Designing a nanobody against ribosome-binding factor A

The target is bacterial ribosome-binding factor A: MASSHRVGRVRETLMREFSDIVRGLKDPRVRFVTVVDTDVSPDLRYATMYVSVIGSEEARIGATKALQGATAYIRREVARRLPMRYVPEISVTYDETAERAARLTLLIDRANAGESTAVEDAESPS

The starting nanobody, numbered sequentially along its chain: QVQLQESGGGLVQAGGSLRLSCAASGNILRIVNSGWYRQAPGKERELVAGINENGDLNYADSVKGRFTISRDNAKNTVYLQMNSLKPEDTAVYYCAVVIQLRYSPGTKSRYWGQGTQVTVSS

Computed backbone of the complex, before any changes:
């Protein structure tokens, strides 16, 4: 198992590389995708890419499927770019939980007060 | 942290125009992606228009040719120009932005505005 400090460093590095790799993809389905978070297992063998999508529901589903189908390519790009001995196996997640939480907060705010605030989505695949 | 201020909504006759603004302030390095969504009573929230970091645009079919999304990166502001408005455009409009934070490198977060009512009378 890697130390928590090393896991954190790998997470931050992968976050940047995933963002750069996704920005460079030519598939039009991922044009409005943003990598918003990355989680890395303590043994550094698995990484999850959390994505946000500005688009219709159909566009969100299509973008997630396009990225899920591209995980082998993304893993190869990471291997090319980073001096890692073992590149984590990569999964892509669209996190509906953050979208649902933001929607619930908006409804509560409208019920309780008229004052507007931004709804923050720390993990916002949408 | 981050605050979004939406403005420009209101009541307008069919055929009229409105310009929505969504200004972001606070801990912002840059806006990465942004869009406008709308939600009519009893309906699901739907995308109206989006603009990504590269300036690529997408629009719902129902608003193509009538609505224009734009941005001013210096002001961290996203706009929606709505022309030729129809009663079916009546909804609460929400700004959504994905922001890279200034003091947390690699960190991005999505933010929603509070919503602004647009009502188009026939």
């Amino acid at each position: 198992m890697a130390s928590s400090h090393r896991v954190g460093r790998v997470r931050e590095t992968l976050m940047r590389e995933f963002s750069d790799i996704v920005r460079g993809l030519k598939d039009p389905r991922v044009r409005f995708v943003t990598v918003v978070d990355t989680d890395v297992s303590p043994d550094l063998r698995y990484a999850t890419m959390y994505v946000s999508v500005i688009g219709s529901e159909e566009a969100r589903i299509g973008a997630t499927k396009a990225l899920q189908g591209a995980t082998a390519y993304i893993r190869r790009e990471v291997a090319r770019r980073l001096p890692m001995r073992y590149v984590p196996e990569i999964s892509v997640t669209y996190d509906e939980t953050a979208e649902r939480a933001a929607r619930l907060t908006l409804l509560i705010d409208r019920a309780n007060a008229g004052e507007s605030t931004a709804v923050e989505d720390a993990e916002s695949p949408s | 942290q981050v605050q979004l201020q939406e403005s420009g909504g209101g009541l307008v006759q069919a055929g009229g125009s409105l310009r929505l603004s969504c200004a972001a302030s606070g801990n912002i390095l840059r806006i990465v992606n942004s869009g406008w969504y709308r939600q009519a009573p009893g309906k699901e929230r739907e995308l109206v228009a989006g603009i990504n970091e590269n300036g690529d645009l997408n629009y719902a079919d129902s608003v193509k040719g009538r609505f224009t999304i734009s941005r001013d990166n210096a002001k961290n502001t996203v706009y929606l120009q709505m022309n030729s408005l129809k009663p079916e455009d009546t909804a609460v409009y929400y700004c959504a932005v994905v922001i890279q934070l200034r003091y947390s490198p690699g960190t991005k977060s999505r933010y929603w505005g509070q919503g602004t009512q647009v009502t188009v009378s026939s």

Every structure and every change in binding described here is predicted, and none is measured.

1. The binder with glycine in place of Asp56, arginine in place of Lys108 and leucine in place of Ser109 is predicted to grip the target far less tightly. In CDR3, Lys108 hydrogen-bonds to target Ser19. The arginine loses that bond and, as the binder shifts, lies near target Arg23, where like charges may repel. The other two positions make little or no contact.

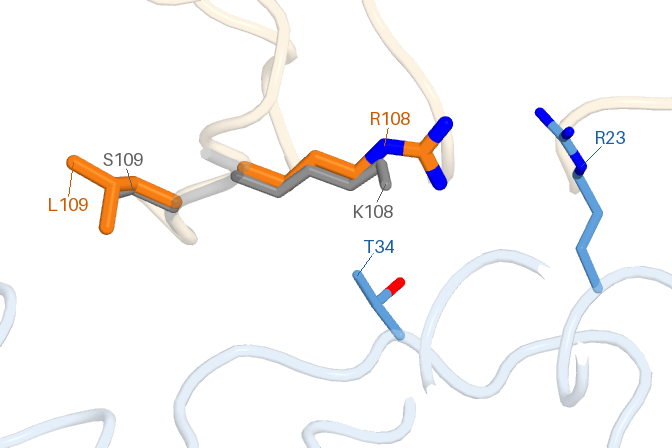
Arginine in place of Lys108 and leucine in place of Ser109 near target Arg23 and Thr34, with the old binder overlaid on the new pose, old side chains gray, new ones orange and target residues blue. Only one of the repeated predictions is pictured each time, with dashes for its possible hydrogen bonds; the discussion ignores those that don't recur across predictions.

2. Next we evaluate phenylalanine in place of Asp56, methionine in place of Leu57 and proline in place of Ala96. Predicted binding is far weaker than the baseline's. Phe56 now rests against target Arg31 and Pro96 against target Ile54, so the contacts don't explain the loss. Proline, lacking a backbone NH, may disturb the strand leading into CDR3.

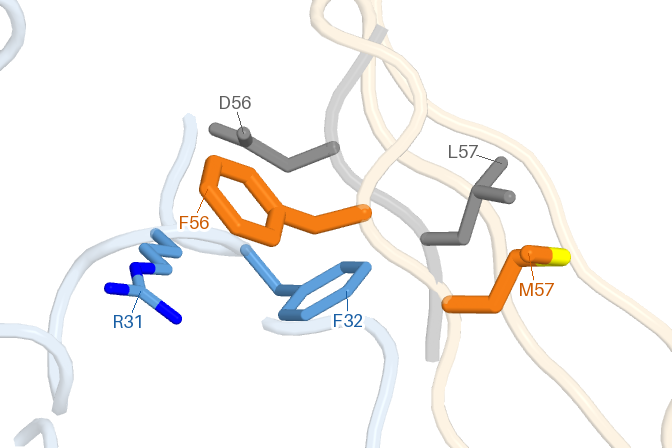
Phenylalanine in place of Asp56 and methionine in place of Leu57, with target Arg31 and Phe32.

3. Against the baseline, tyrosine in place of Val32, leucine in place of Ser34 and histidine in place of Arg110 lower predicted affinity. Tyr32 leans on target Thr34, and position 110 trades a hydrogen bond to the target's Val53 backbone for one to its Ser52. Leu34 adds bulk in CDR1 but little contact. No clear cause emerges.

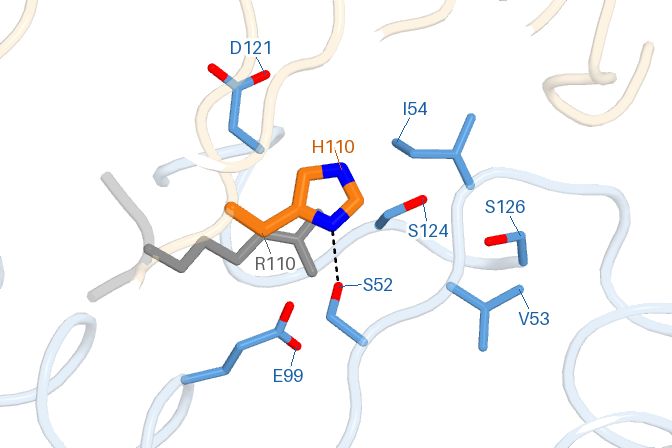
Histidine in place of Arg110, with target Ser52, Val53, Ile54 and Glu99.

4. With glycine in place of Pro105, arginine in place of Thr107 and leucine in place of Arg110, computed affinity moves upward. Thr107 has no lasting contact, whereas Arg107 forms a salt bridge with target Asp37, despite target Arg11 nearby. Binder Lys108 gains hydrogen bonds to the backbone of target Val35 and Val36. These gains plausibly outweigh Arg110's lost bond, and glycine may help the loop settle. All three substitutions enter the baseline.

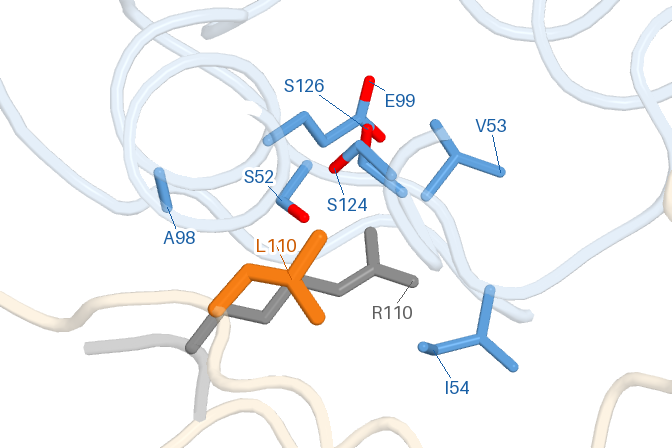
Leucine in place of Arg110, with target Ser52, Val53, Ile54, Ala98 and Glu99.

5. The variant with leucine in place of Gly35, valine in place of Gly106 and serine in place of Leu110 has a much looser predicted grip. Leu35 presses on target Ile54 and Val106 on target Met15 and Arg16, while binder Asn33 loses its hydrogen bond to the target's Phe32 backbone. Side chains at these glycines may hold the surfaces apart.

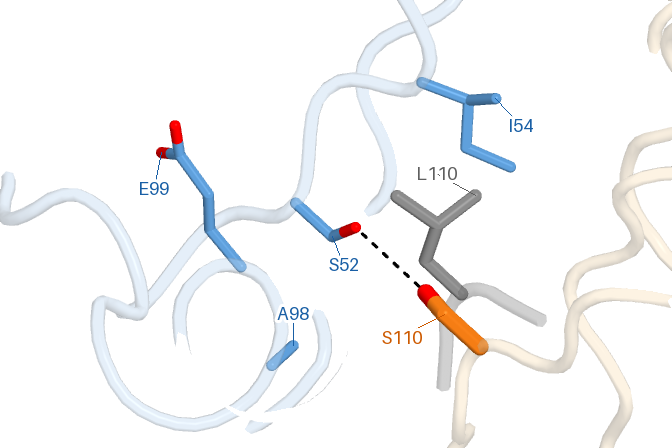
Serine in place of Leu110, with target Ser52, Ile54, Ala98 and Glu99.

6. We try alanine in place of Ser34 and threonine in place of Leu57. This binder is predicted to bind more strongly than the baseline. Before and after, position 34 only grazes target Ile54 and position 57 only grazes target Phe32, so direct contacts offer no explanation. Both substitutions are carried forward.

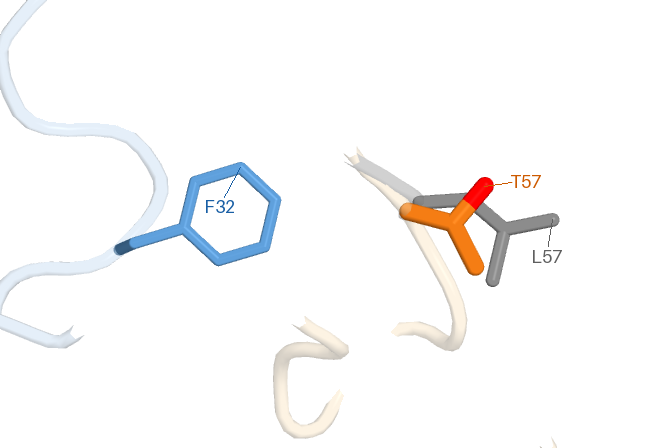
Threonine in place of Leu57, with target Phe32.

7. Alanine in place of Val32, phenylalanine in place of Gly50 and alanine in place of Gly105 sharply lower predicted affinity. In the baseline, Val32 rests on target Thr34 and Gly50 lies near target Phe32 and Ile54. The variant cannot be placed reliably on the target, so we can only suspect that a ring at position 50 lacks room.

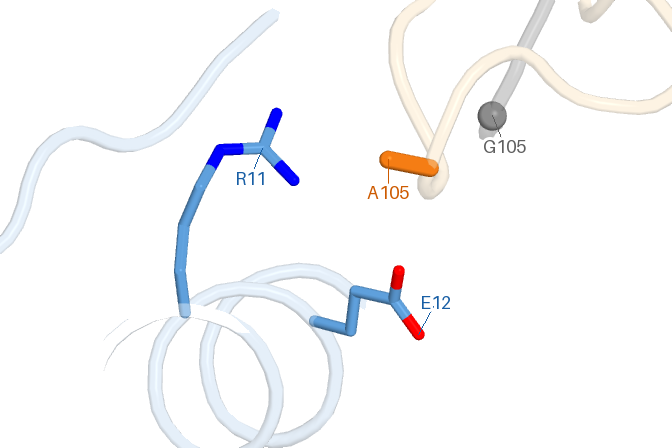
Alanine in place of Gly105, with target Arg11 and Glu12.

8. With serine back in place of Ala34, aspartate in place of Asn54 and isoleucine in place of Val98, computed affinity hardly moves. Asp54 gains a salt bridge with target Arg23, and Ile98 adds target Ser52 to valine's contacts, but binder Arg45 loses its salt bridge with target Glu99. Gains and losses may cancel, and the baseline stands.

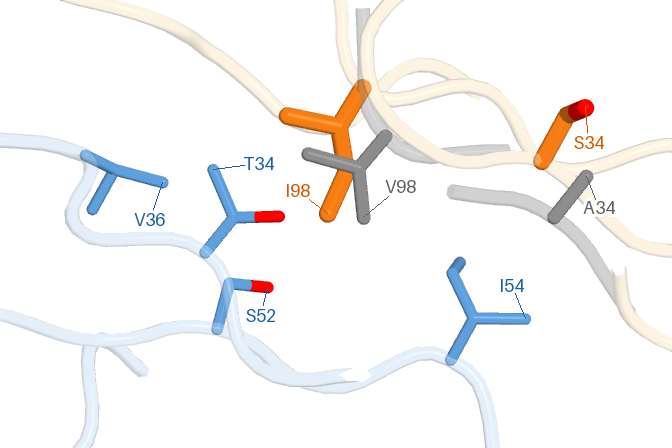
Isoleucine in place of Val98 and serine in place of Ala34, with target Thr34, Val36, Ser52 and Ile54.

9. The form with phenylalanine in place of Gly35 and threonine in place of Gly50 is expected to hold the target far less tightly. Both glycines lie near target Ile54. The variant docks differently, with Phe35 against target Val36 and Ala98, suggesting that the original fit cannot accommodate the added bulk.

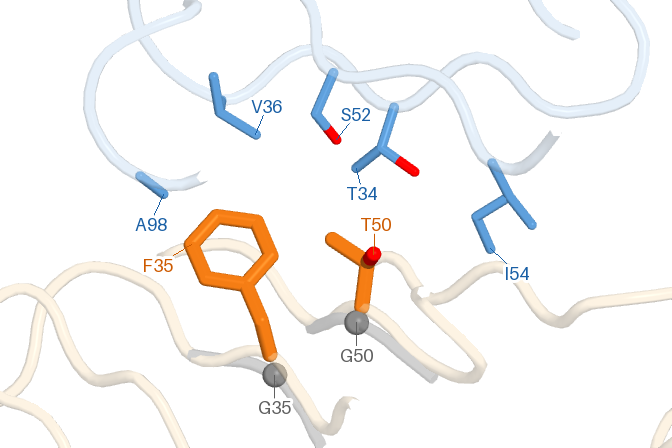
Threonine in place of Gly50 and phenylalanine in place of Gly35, old binder overlaid on the new pose, with target Thr34, Val36, Ile54 and Ala98.

10. Now we evaluate arginine in place of Ile51, glutamine in place of Arg107 and methionine in place of Leu110. Modelled binding is weaker than the baseline's. Met110 keeps leucine's contact with target Ala98, and position 51 stays peripheral. Neutral Gln107, however, gives up the salt bridge to target Asp37, and binder Glu53 loses its own to target Arg23. Those charge pairs are the likely cost.

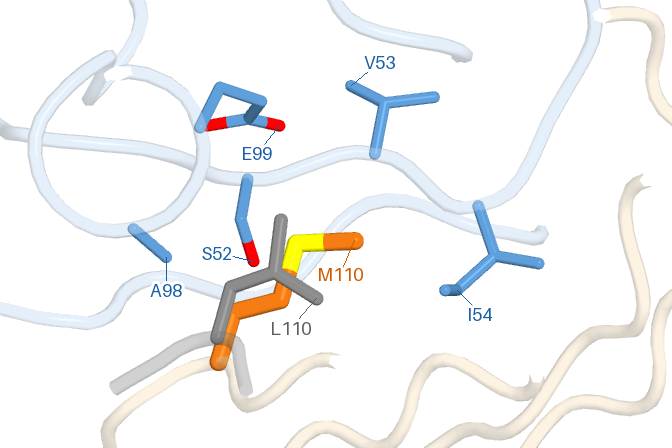
Methionine in place of Leu110, with target Ser52, Ile54, Ala98 and Glu99.

11. Relative to the baseline, tyrosine in place of Asn52, tryptophan in place of Thr57 and methionine in place of Arg107 greatly reduce predicted affinity. Tyr52 swaps asparagine's hydrogen bond to the target's Arg31 backbone for one to its Ile54 backbone. Met107 touches target Asp37 but cannot pair with its charge. The binder shifts, and its Arg45 and Glu53 also lose their salt bridges, so the damage looks widespread.

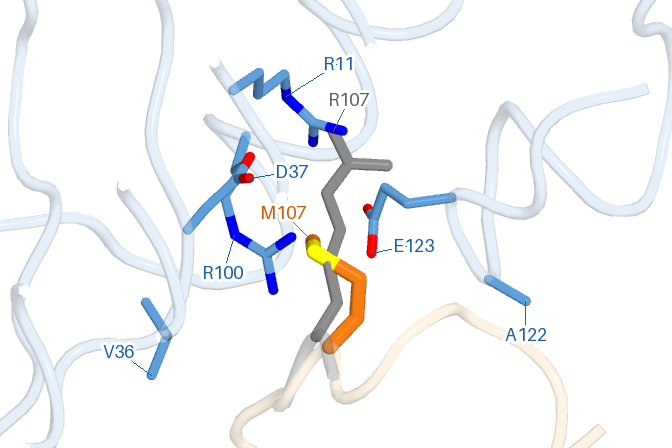
Methionine in place of Arg107, old binder overlaid on the new pose, with target Arg11, Val36 and Asp37.

12. With proline in place of Gly35, histidine in place of Asp56 and glycine in place of Asn58, computed affinity falls steeply. In the baseline, CDR2's Asp56 and Asn58 lie against target Arg31 and Phe32. No trustworthy arrangement emerges for the variant, though glycine has no side chain to offer Phe32, and proline may distort the binder's strand.

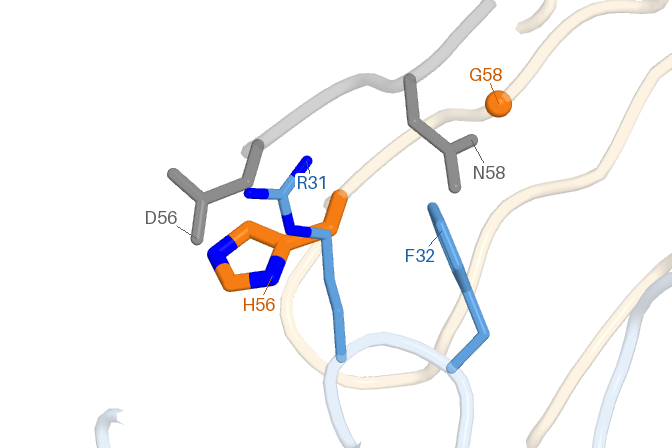
Histidine in place of Asp56 and glycine in place of Asn58, with target Arg31 and Phe32.

13. The binder with isoleucine in place of Val32, tyrosine in place of Asn58 and serine in place of Gly106 has a far weaker predicted grip. Ile32 and Tyr58 keep their predecessors' partners, and Ser106 adds hydrogen bonds to target Glu12. Yet the binder shifts and its Arg45 parts from target Glu99. New hydrogen bonds may not repay a disturbed fit.

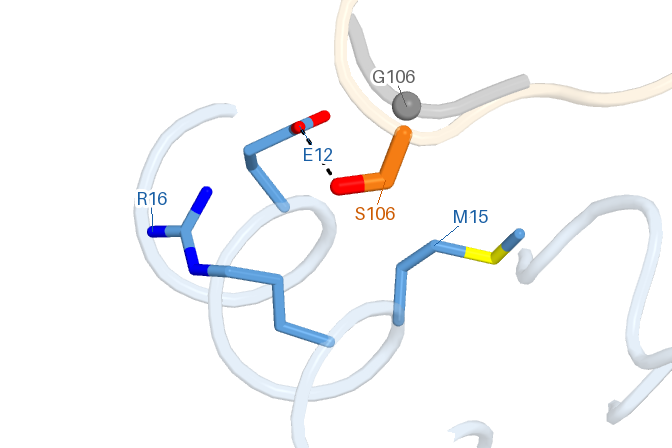
Serine in place of Gly106, with target Glu12, Met15 and Arg16.

14. We evaluate methionine in place of Val32 and aspartate in place of Asn58. This binder is expected to bind about as strongly as the baseline, which we keep. Despite a shift, position 32 still meets target Thr34 and position 58 still meets target Phe32, so both seem to allow some variety.

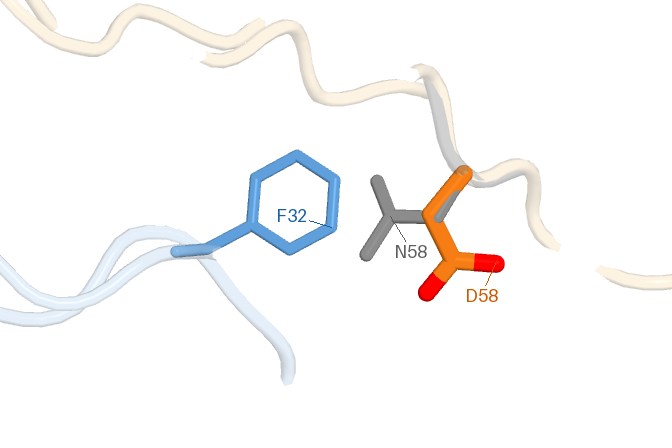
Aspartate in place of Asn58, old binder overlaid on the new pose, with target Phe32.

15. Tryptophan in place of Arg107 and serine in place of Leu110 lower predicted affinity. Trp107 spreads over target Arg11, Met15 and Asp37 but forms no salt bridge. Ser110 trades contact with target Ala98 for a hydrogen bond to target Ser52, and binder Lys108 loses its backbone pairing with target Val36. Broad contact seems a poor replacement for these specific interactions.

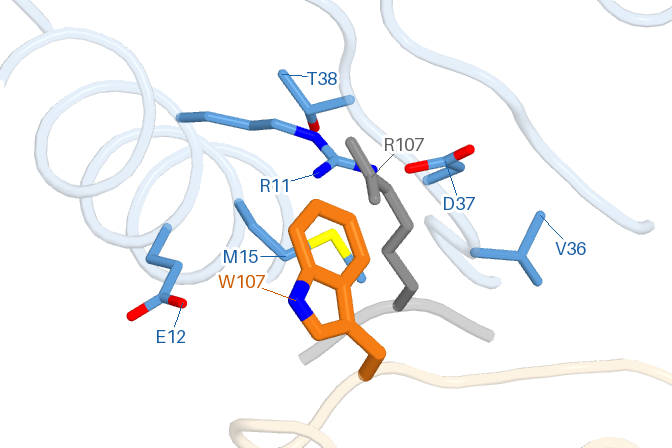
Tryptophan in place of Arg107, with target Arg11, Met15, Val36 and Asp37.

16. With tyrosine in place of Asp56 and isoleucine in place of Thr57, computed affinity stays about level. Tyr56 lies against target Arg31 as aspartate does, and Ile57 still just brushes target Phe32. This edge of CDR2 appears not to need a negative charge. Neither substitution is kept.

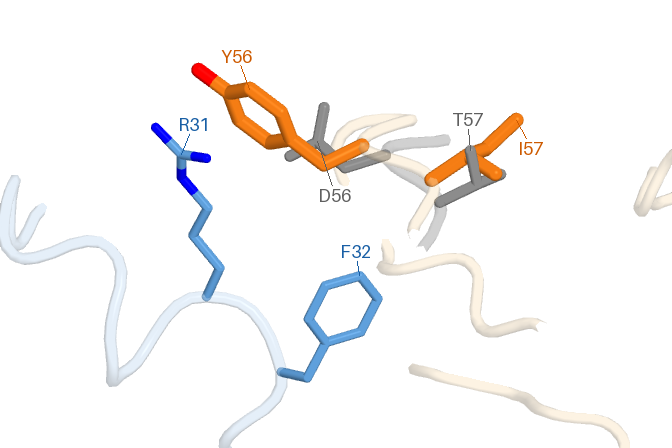
Tyrosine in place of Asp56 and isoleucine in place of Thr57, with target Arg31 and Phe32.

17. The variant with isoleucine in place of Asp56, lysine in place of Asn58 and phenylalanine in place of Val98 is predicted to grip the target more tightly. Val98 touches target Thr34 and Ile54, and the larger ring also covers target Val36 and Ser52. Lys58 stays against target Phe32 and reaches the target's Ile54 backbone with a hydrogen bond. These gains plausibly outweigh the losses, which include Ile56 easing off target Arg31 and binder Arg45's salt bridge. All three join the baseline.

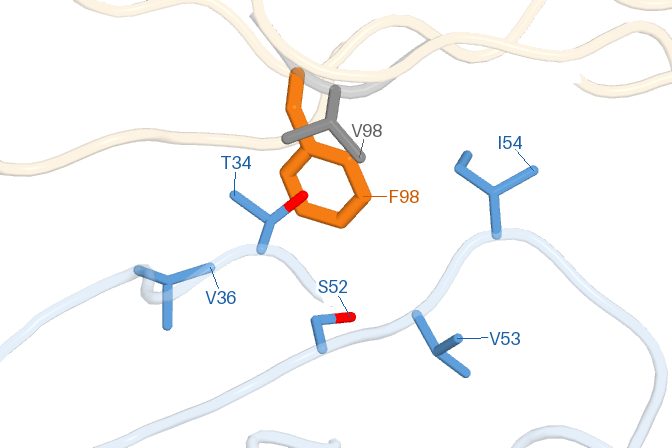
Phenylalanine in place of Val98, with target Thr34, Val36, Ser52 and Ile54.

18. We evaluate aspartate in place of Asn52, tyrosine in place of Phe98 and asparagine in place of Arg107. Predicted binding is weaker than the baseline's. Tyr98 keeps the ring's contacts and adds a hydrogen bond to target Ser52. But Asp52 cannot donate asparagine's bond to the target's Arg31 backbone, and Asn107 offers hydrogen bonds where arginine has a salt bridge. Those losses probably dominate.

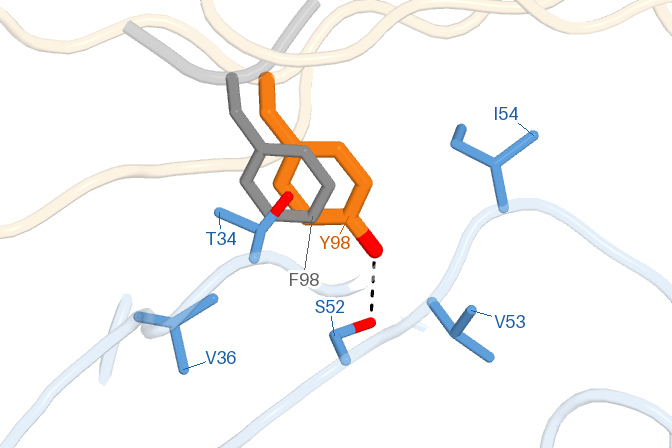
Tyrosine in place of Phe98, with target Thr34, Val36, Ser52 and Ile54.

The best design overall is variant 17, which combines the substitutions of variants 4, 6 and 17 and is predicted to bind far more strongly than the start: QVQLQESGGGLVQAGGSLRLSCAASGNILRIVNAGWYRQAPGKERELVAGINENGITKYADSVKGRFTISRDNAKNTVYLQMNSLKPEDTAVYYCAVFIQLRYSGGRKSLYWGQGTQVTVSS

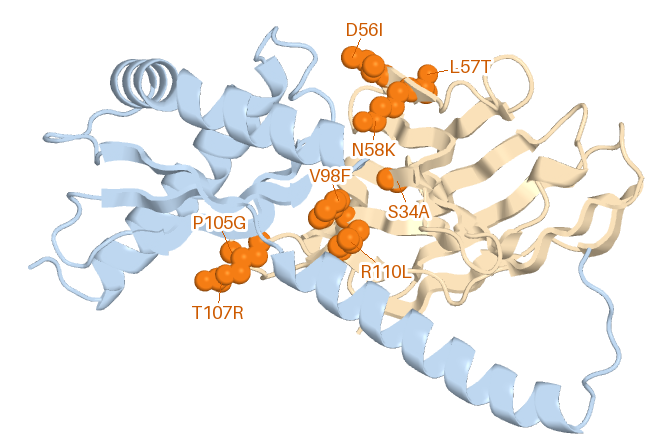
The final complex, with the target pale blue, the binder pale orange and side chains that differ from the start as orange spheres.

What does this target want? Substitutions always come in groups, so individual credit is an inference. The predictions favor a binder that covers the target's strands, with an aromatic ring at binder position 98 over target Thr34, Val36, Ser52 and Ile54. In CDR3 they favor arginine at 107 to pair with target Asp37, lysine at 108 to bond with target Ser19 and the strand backbone, and leucine at 110 against target Ala98.

In the other loops, they favor asparagines at 33 and 52 for hydrogen bonds along target residues 31 to 34, glutamate at 53 opposite target Arg23, and lysine at 58 across target Phe32. Binder positions 56 and 57 seem more forgiving.

They disfavor replacing the binder's glycines at 35, 50 and 106, since every variant that does so suffers a large predicted loss, and every variant that removes Arg107 also falls behind. Here, extra contacts appear to help only when the close fit and the key charge pairs survive.